Scientist: The target is an archaeal SprT-like domain-containing protein.

Target sequence: MVILLKLLIKSVLNKGRKEWPTVSTRSGIEYFLSRLSCRYQIGPISVSIRSKIWIREWTNNPKAIACAWREDREMFAAFADSLVTPLHPKCLFLRSWKERNFLRAIIHEFVHLYLRTKHPHIVESHSPEFIAMELDLAREYGIFI

Starting binder: DMYDELDKLDEEEDDAFDEFMDSLDEKNEEFKGKENPKEKLIEYGAKALAKFMKKEKELEKKFVKIQKKNPDNF

Here is the predicted structure of the unmutated complex.
Amino acid sequence: MVILLKLLIKSVLNKGRKEWPTVSTRSGIEYFLSRLSCRYQIGPISVSIRSKIWIREWTNNPKAIACAWREDREMFAAFADSLVTPLHPKCLFLRSWKERNFLRAIIHEFVHLYLRTKHPHIVESHSPEFIAMELDLAREYGIFI
Amino acid sequence: DMYDELDKLDEEEDDAFDEFMDSLDEKNEEFKGKENPKEKLIEYGAKALAKFMKKEKELEKKFVKIQKKNPDNF
Repeated sequence: MVILLKLLIKSVLNKGRKEWPTVSTRSGIEYFLSRLSCRYQIGPISVSIRSKIWIREWTNNPKAIACAWREDREMFAAFADSLVTPLHPKCLFLRSWKERNFLRAIIHEFVHLYLRTKHPHIVESHSPEFIAMELDLAREYGIFI
Repeated sequence: DMYDELDKLDEEEDDAFDEFMDSLDEKNEEFKGKENPKEKLIEYGAKALAKFMKKEKELEKKFVKIQKKNPDNF
């Protein structure tokens, strides 16, 4: 009886969530972003895993752990190796706060690329449009902002 | 450091979840000798789940604060 109750509770905790993206590897991140790129029609995003030092030098930002940019109509995203989170041991039932933070980082960089591509007239980096889209995507994947 | 704070949240959540699961085992043993043990276990389980969900909301608030303290993580 208690085993069945535990399974029911675990099922309730997962109710209504989208399929958990596998973002523990470069290829998993790239696959997740490819689905978003297809949905929003902006073309492929090349993903790299870099050191924090590389990212901070690239962005000239001593706190940066992720970034995204465009170069010659190509799109790129880089994530710190420390930001890439292994799957939580309870991943079938709980998403760790580090995983949620990483998924937010991925969504954050995607929204930058989307707006820079489709709405280049919006010059404010964290515009109301950015905040609204980031929030909608975060909610879709069960991440609160 | 942001990752130290996130580790603390994960530890709190894991401890709360493990405590929740353990309490179901404890109540299951407690109810075995009592009237309507299955109904009592289900009723307790609903209350314990609500308590865990309240803890999840508290952790969400801490998470938002941590993210606001670290706005430039791109």

All structures and binding effects here come from prediction, not laboratory measurement.

The first round is D7->E/Q67->M. In the binder's first helix, D7 forms a salt bridge with target K98; in its second, Q67 hydrogen-bonds to target N101 and R104. What would you expect?

Colleague: Expect roughly unchanged binding, so the start remains the running best. E7 keeps the bridge, while M67 rests against R104 without the hydrogen bonds. Small gains elsewhere may offset that loss.

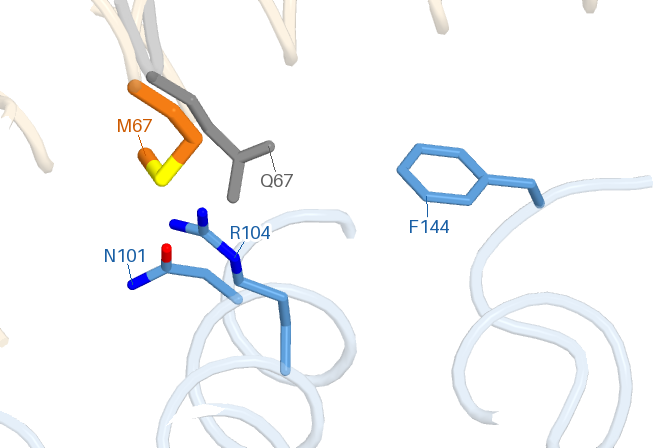
Q67->M beside target N101, R104 and F144, with the old side chain gray, the new one orange and target residues blue. The close-ups each come from a single predicted structure, whose polar contacts are dashed; the text counts only contacts that most of the models share.

Scientist: Next, M2->S/D10->H/E60->F/N73->Y. M2 grazes target I65 and N101, D10 hydrogen-bonds to the backbone of target W97, and E60 lies against W97 and F144. N73, in the binder's tail loop, pairs backbones with target I65 and A66. Would this tighten or loosen the grip?

Colleague: Loosen it greatly, by prediction, with no reliable bound arrangement. Histidine may spoil D10's backbone bond, or the new rings may crowd the interface, but we can't separate the causes.

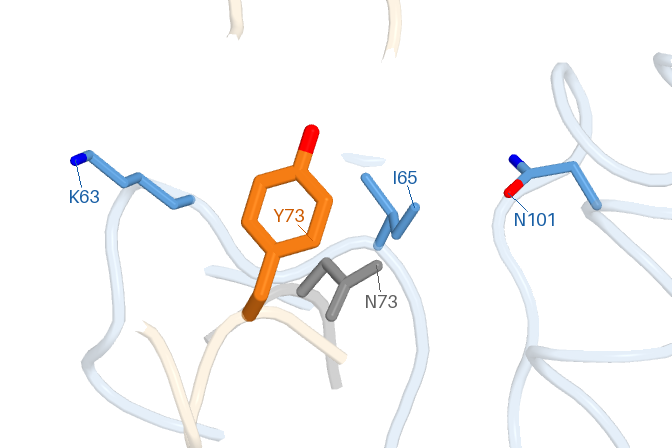
N73->Y with target K63, I65 and N101.

Scientist: Does L9->D/D14->P/D72->E/N73->D cost us anything? L9 touches target W97, and D14 bonds to target H88 and K90. In the tail, D72 brushes target N61, K63 and A64, beside N73's backbone pairing.

Colleague: Yes, much predicted binding is lost, and the binder's placement is uncertain. Aspartate replaces a hydrophobic contact with a charge, and proline tends to break helices. Either could contribute.

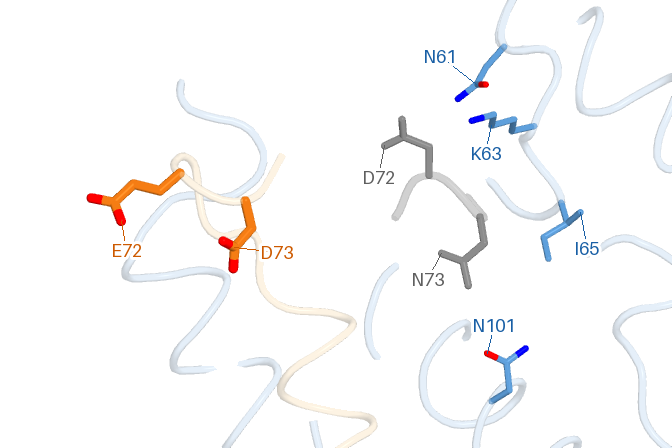
N73->D/D72->E laid onto the earlier design's pose, with target N61, K63, I65 and N101.

Scientist: Does M21->N/D72->N make a weaker binder? M21, in the first helix, leans on target K6, and D72 makes only glancing contacts.

Colleague: No, predicted binding is about unchanged, and the start stays. N21 still reaches K6, and N72 meets target I65 as N73 lets go of it. That looks like an even trade.

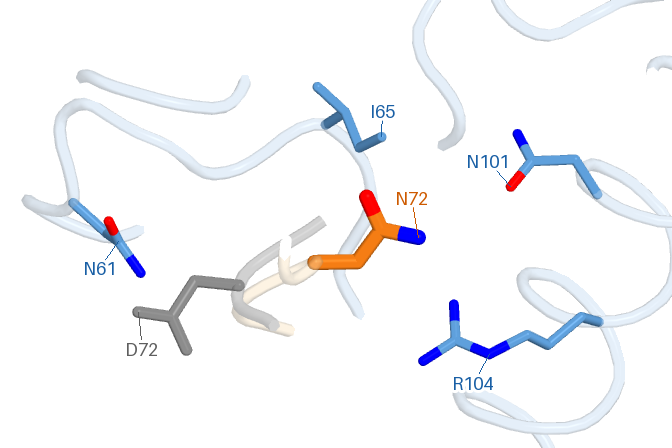
D72->N with target N61, I65, N101 and R104.

Scientist: With Y3->L/E60->D, would the binder hold on more firmly? Y3, early in the first helix, touches target L83; E60, in the second, touches target W97 and F144.

Colleague: Yes, more firmly in the prediction, and both mutations enter the running best. L3 sits against target S82, and D60 against W97 and I145. Binder F63 also gains target I143, and N73 a hydrogen bond to the backbone of target K63. Smaller side chains may let the helices settle better, though neither mutation is tried alone.

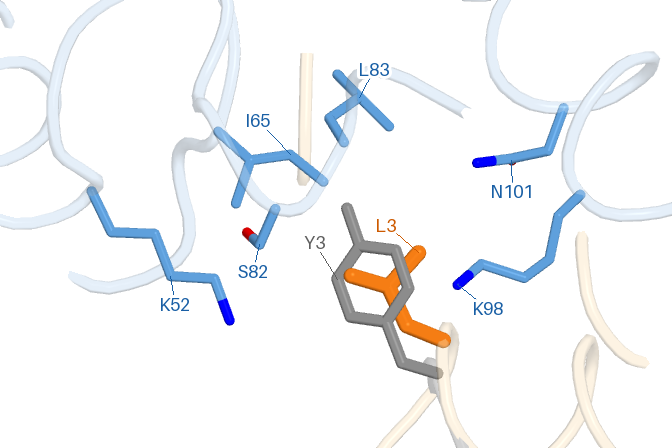
Y3->L with target K52, I65, S82, L83, K98 and N101.

Scientist: Tell me whether D7->H/L24->I is better or worse than that running best. D7 pairs with target K98, and L24, late in the first helix, rests on target K6.

Colleague: Predicted to be far worse. I24 keeps its contact, but H7 hardly reaches K98. Losing the negative charge is a plausible cause, although isoleucine also suits helices less well than leucine.

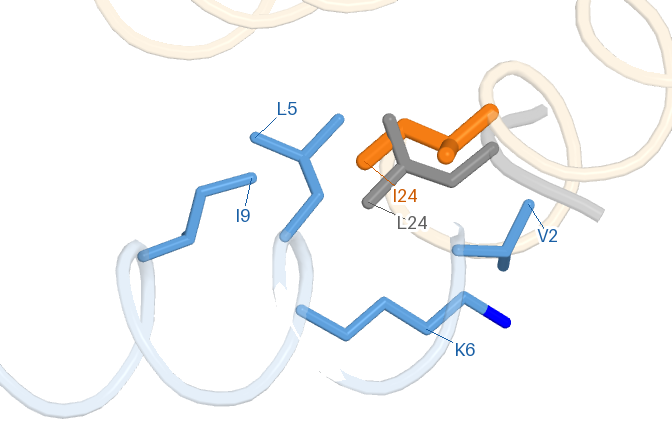
L24->I with target V2, L5, K6 and I9.

Scientist: What would you expect from F20->Q/L24->E/L41->Y/D60->P? F20 and L24 touch target I9 and K6. From the second helix, L41 covers target M1, V2 and L5, and D60 meets W97 and I145.

Colleague: Expect much weaker binding, with no dependable docking. Polar groups replace greasy ones facing the target's first helix, and proline interrupts a binder helix, so several explanations fit.

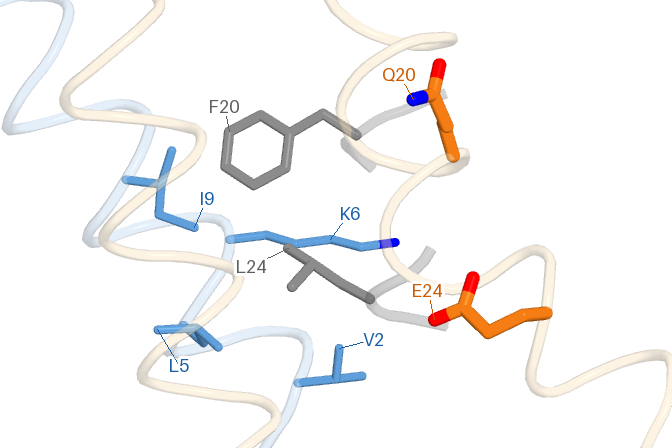
L24->E/F20->Q laid onto the earlier design's pose, with target V2, L5, K6 and I9.

Scientist: Would F17->L/D72->P tighten or loosen the grip? F17, midway along the first helix, nestles among target K10, L13, K90, F93 and L94. D72's backbone hydrogen-bonds to target N61.

Colleague: Loosen it sharply, as modelled. L17 touches only target C91 and F93. P72 moves to target R104 and H108, and binder N73 loses its backbone bonds. An underfilled pocket and a redirected tail may both matter.

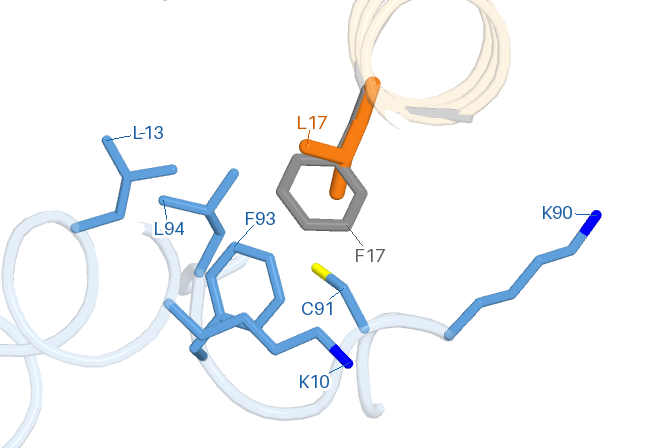
F17->L with target K10, L13, K90, C91, F93 and L94.

Scientist: Does D10->R/F63->W cost anything? D10 sits against target S96 and bonds to W97's backbone. F63, in the second helix, contacts target W97, R100, N101, I143 and F144.

Colleague: Yes, the predicted loss is large. R10 turns to target H88, giving up the backbone bond, and W63 misses I143 and F144. Arginine probably suits this lysine-bearing surface poorly, and the bigger ring apparently buys no better fit.

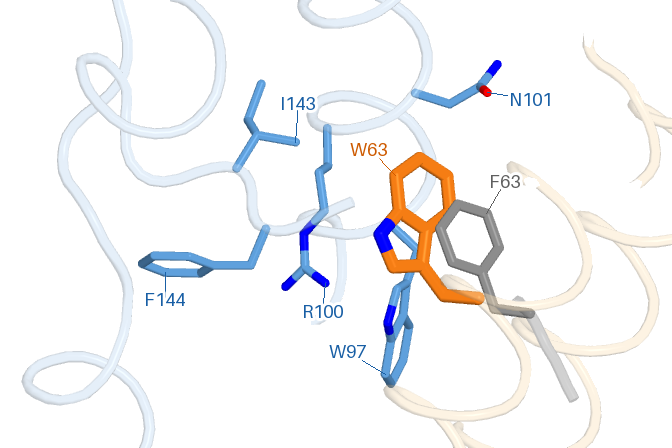
F63->W with target W97, R100, N101, I143 and F144.

Scientist: Does L3->Y/F17->V/L24->K/N28->I weaken the binder? All lie in its first helix: L3 touches target S82, F17 fills the pocket by L13 and F93, L24 meets K6, and N28 meets V2.

Colleague: Yes, it's predicted to be much weaker, without a trustworthy bound structure. Tyrosine merely restores the starting residue, so I suspect more the small valine in F17's pocket, or lysine facing target K6.

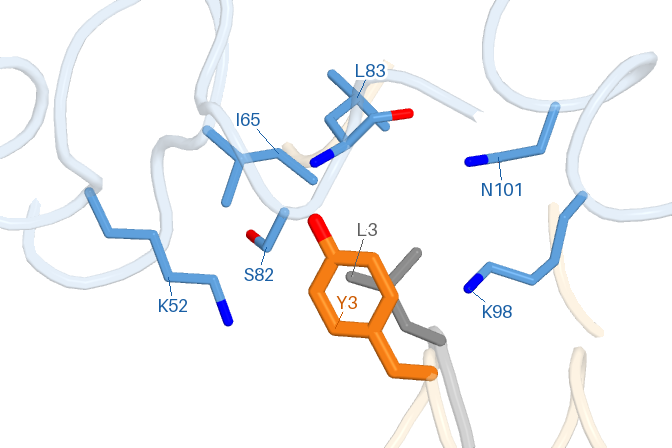
L3->Y laid onto the earlier design's pose, with target K52, I65, S82, L83, K98 and N101.

Scientist: Would L41->Y/F63->I hold on more firmly? L41 covers the target's N-terminal residues, and F63 spans target W97 through to F144.

Colleague: No, far less firmly by prediction, and no convincing complex emerges. Tyrosine may be too bulky at 41, while isoleucine lacks phenylalanine's flat face and reach.

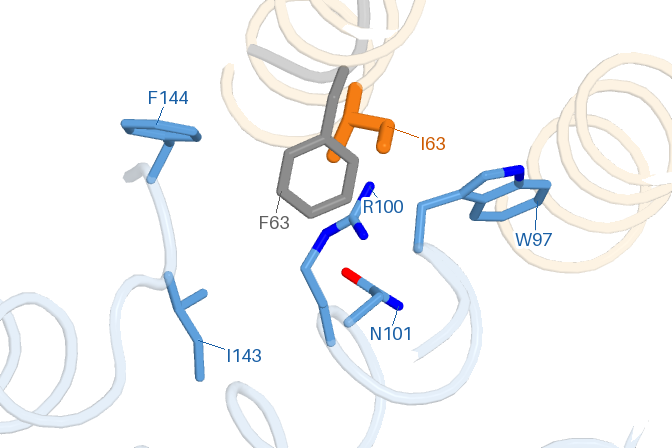
F63->I with target W97, R100, N101, I143 and F144.

Scientist: Is M21->H/F63->M better or worse than the running best? M21 leans on target K6, and F63 occupies that site beside W97.

Colleague: Far worse, as computed. H21 still touches K6, but M63 retains only W97 and N101, and binder F17 loses target K10 and L13. Hydrophobicity alone may be insufficient at 63, though histidine could share the blame.

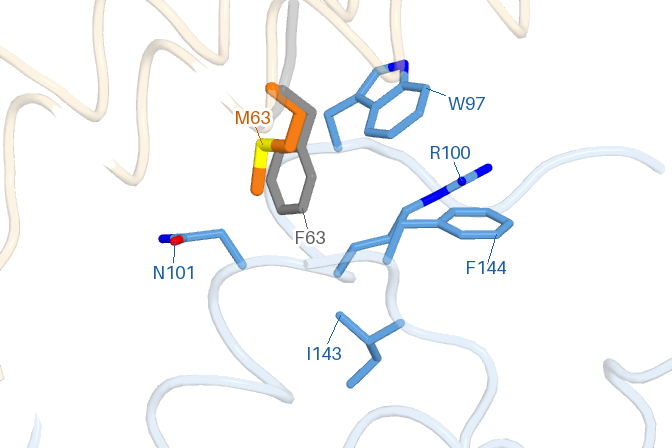
F63->M with target W97, R100, N101, I143 and F144.

Scientist: What would you expect from F17->I/F20->W/L41->W/D72->Q? F17 fills its pocket, F20 touches target I9, L41 covers M1, V2 and L5, and D72 bonds to N61.

Colleague: Expect much weaker binding. Of the pocket residues, I17 keeps only target L94, and nearby binder D18 loses its salt bridge to K90. The other replacements keep their partners, which points toward position 17, although the tryptophans could also shift the helices.

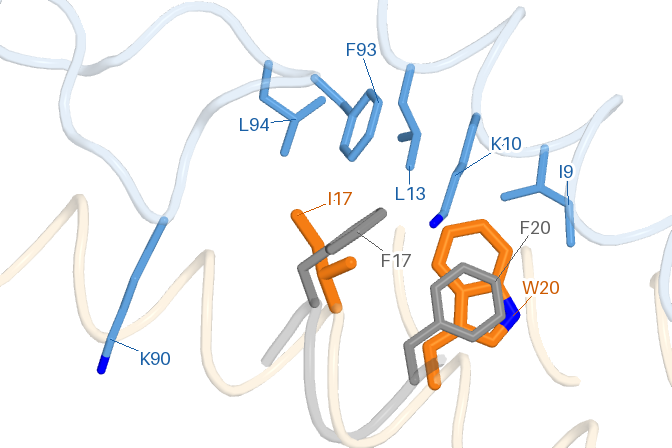
F17->I/F20->W with target I9, K10, L13, K90, F93 and L94.

Scientist: Would E13->H/L41->A/E56->P/F74->H tighten or loosen things? E13 touches target L94, L41 covers the target's N-terminus, and second-helix E56 grazes W97. F74, ending the tail, sits among target I65, R104, A105 and H108.

Colleague: Loosen them, in the prediction. H13 shifts to target C91 and W97, A41 scarcely reaches L5, and H74 keeps only H108. P56 still grazes W97. Reduced hydrophobic packing at both ends of the interface is a likely contributor.

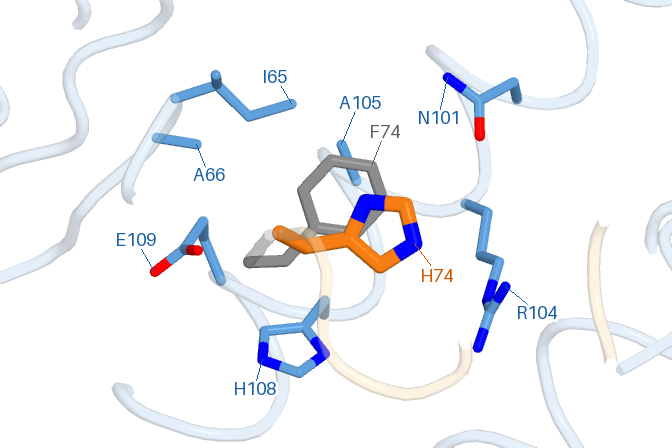
F74->H with target I65, A66, N101, R104, A105, H108 and E109.

Scientist: Does D10->E/I42->V/F63->L/Q67->E cost us binding? D10 and F63 flank target W97, second-helix I42 touches target M1, and Q67 bonds to N101 and R104.

Colleague: Yes, a great deal, by prediction. E10 gains a salt bridge to target K98 but loses W97's backbone, suggesting that length matters as well as charge. L63 keeps only W97 and R100, E67 only N101, and V42 nearly leaves M1.

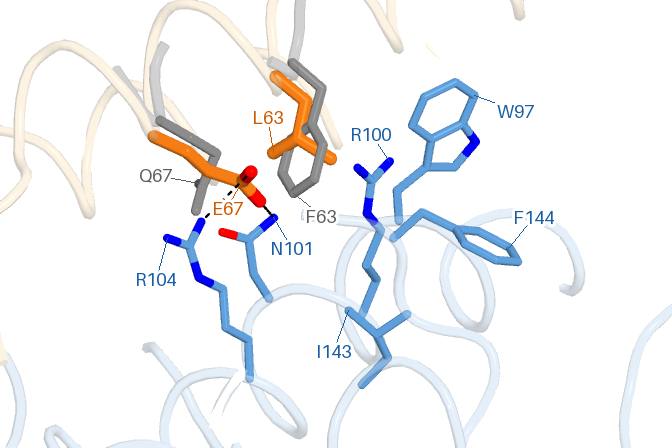
F63->L/Q67->E with target W97, R100, N101, R104, I143 and F144.

Scientist: Does E13->Q/D14->E/F20->M/N73->A make a weaker binder? E13 touches target L94, D14 bonds to H88 and K90, F20 meets I9, and N73 bonds to the backbones of K63 and I65.

Colleague: No, a stronger one is predicted, and all these mutations join the running best. Q13 adds a hydrogen bond to the backbone of target R95, plausibly because its amide can donate one. E14 keeps K90 and M20 keeps I9, while binder L49 gains target V12 and L13. A73 loses K63 but preserves the I65 backbone pairing, which needs no asparagine. No single mutation can take the credit.

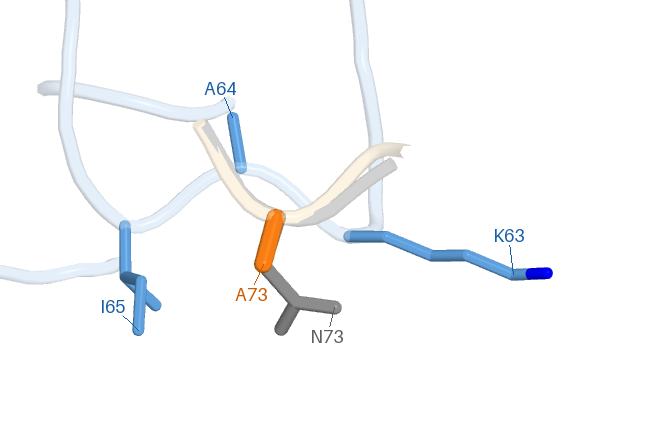
N73->A with target K63, A64 and I65.

Scientist: Would F17->E/M21->F/I42->F/F74->L hold more firmly than that? F17 contacts target K10, L13, F93 and L94, and M21 touches K6 and I9. I42 has no lasting partner, and F74 lies among target I65, L83, R104, A105 and H108.

Colleague: No, less firmly, as modelled. E17 keeps only F93, but F21 spreads onto K10 and F93, perhaps partly replacing the missing ring. F42 reaches target L5, and L74 loses L83. A charge in the largely hydrophobic pocket probably outweighs the gains.

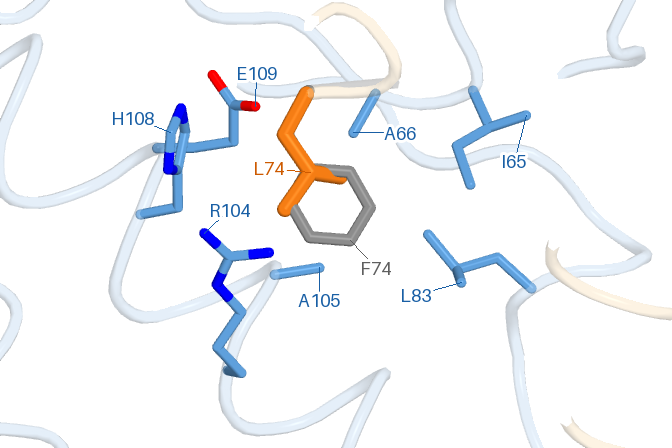
F74->L with target I65, A66, L83, R104, A105, H108 and E109.

Scientist: Is F17->W/N28->H/L49->V/F63->L better or worse than the running best? F17 and F63 occupy their pockets, N28 touches target V2, and second-helix L49 meets target V12 and L13.

Colleague: Far worse, by prediction. W17 keeps the pocket contacts and adds target K90, and H28 keeps V2. But V49 shifts to target I9, and L63 retains only W97. Those smaller side chains are likelier culprits, though tryptophan isn't cleared.

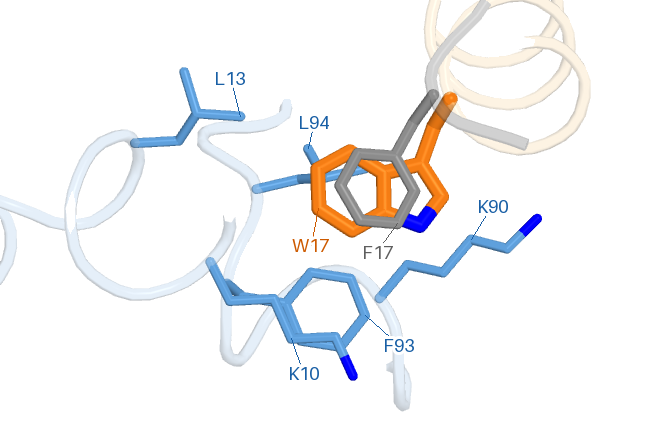
F17->W with target K10, L13, K90, F93 and L94.

Scientist: What would you expect from D7->E/E11->K/Q13->I/D60->R? D7 pairs with target K98, and first-helix E11 has no regular partner. Q13 and D60 bond to the backbones of target R95 and I145, respectively.

Colleague: Expect weaker binding. I13 cannot make the side-chain hydrogen bond, R60 touches target W97 and F144 but loses I145, and K11 stays unengaged. E7 barely reaches K98, although it held that bridge earlier, so its new neighbours may be responsible. Added positive charge probably hurts against this basic surface.

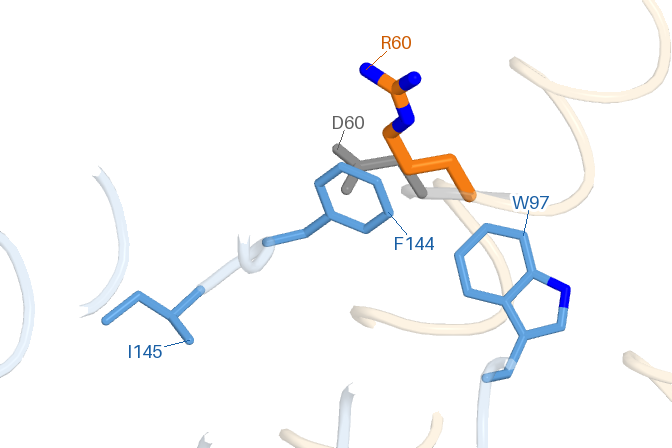
D60->R with target W97, F144 and I145.

Scientist: Which design is best overall?

Colleague: The one carrying Y3->L/E13->Q/D14->E/F20->M/E60->D/N73->A. It is predicted to bind far better than the start, with a confidently modelled interface.

Final binder: DMLDELDKLDEEQEDAFDEMMDSLDEKNEEFKGKENPKEKLIEYGAKALAKFMKKEKELDKKFVKIQKKNPDAF

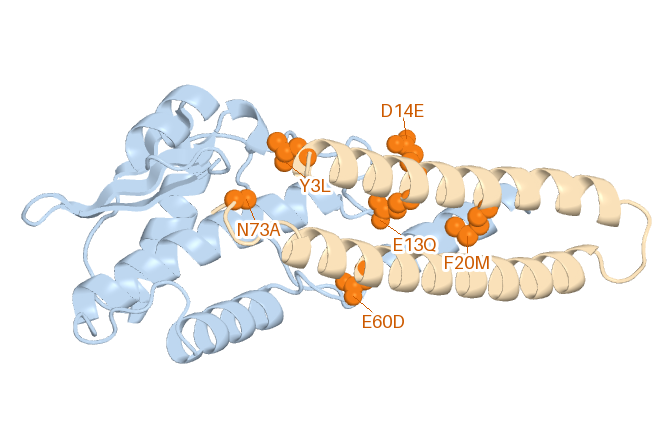
The whole final complex, with the target pale blue, the binder pale orange and side chains that differ from the start as orange spheres.

Scientist: So what does this target want from a binder?

Colleague: The predictions favor phenylalanine at binder 17, against target L13, F93 and L94, and at 63, between W97 and F144. Every round replacing either fares worse, though always alongside other mutations. They also favor hydrophobic packing from L9 onto target W97, from M20, L41 and L49 onto the target's first helix, and from F74 near H108.

Around those contacts, they favor acids at binder 7, 14, 18 and 25, facing target K98, K90 and K6. Short aspartates at 10 and 60 and glutamine at 13 suit the target's exposed backbone, while alanine suffices for the tail's pairing at 73. They argue against prolines in the helices or tail, added positive charge near the target's lysines, polar groups in the hydrophobic patches, and resizing L41 or F63.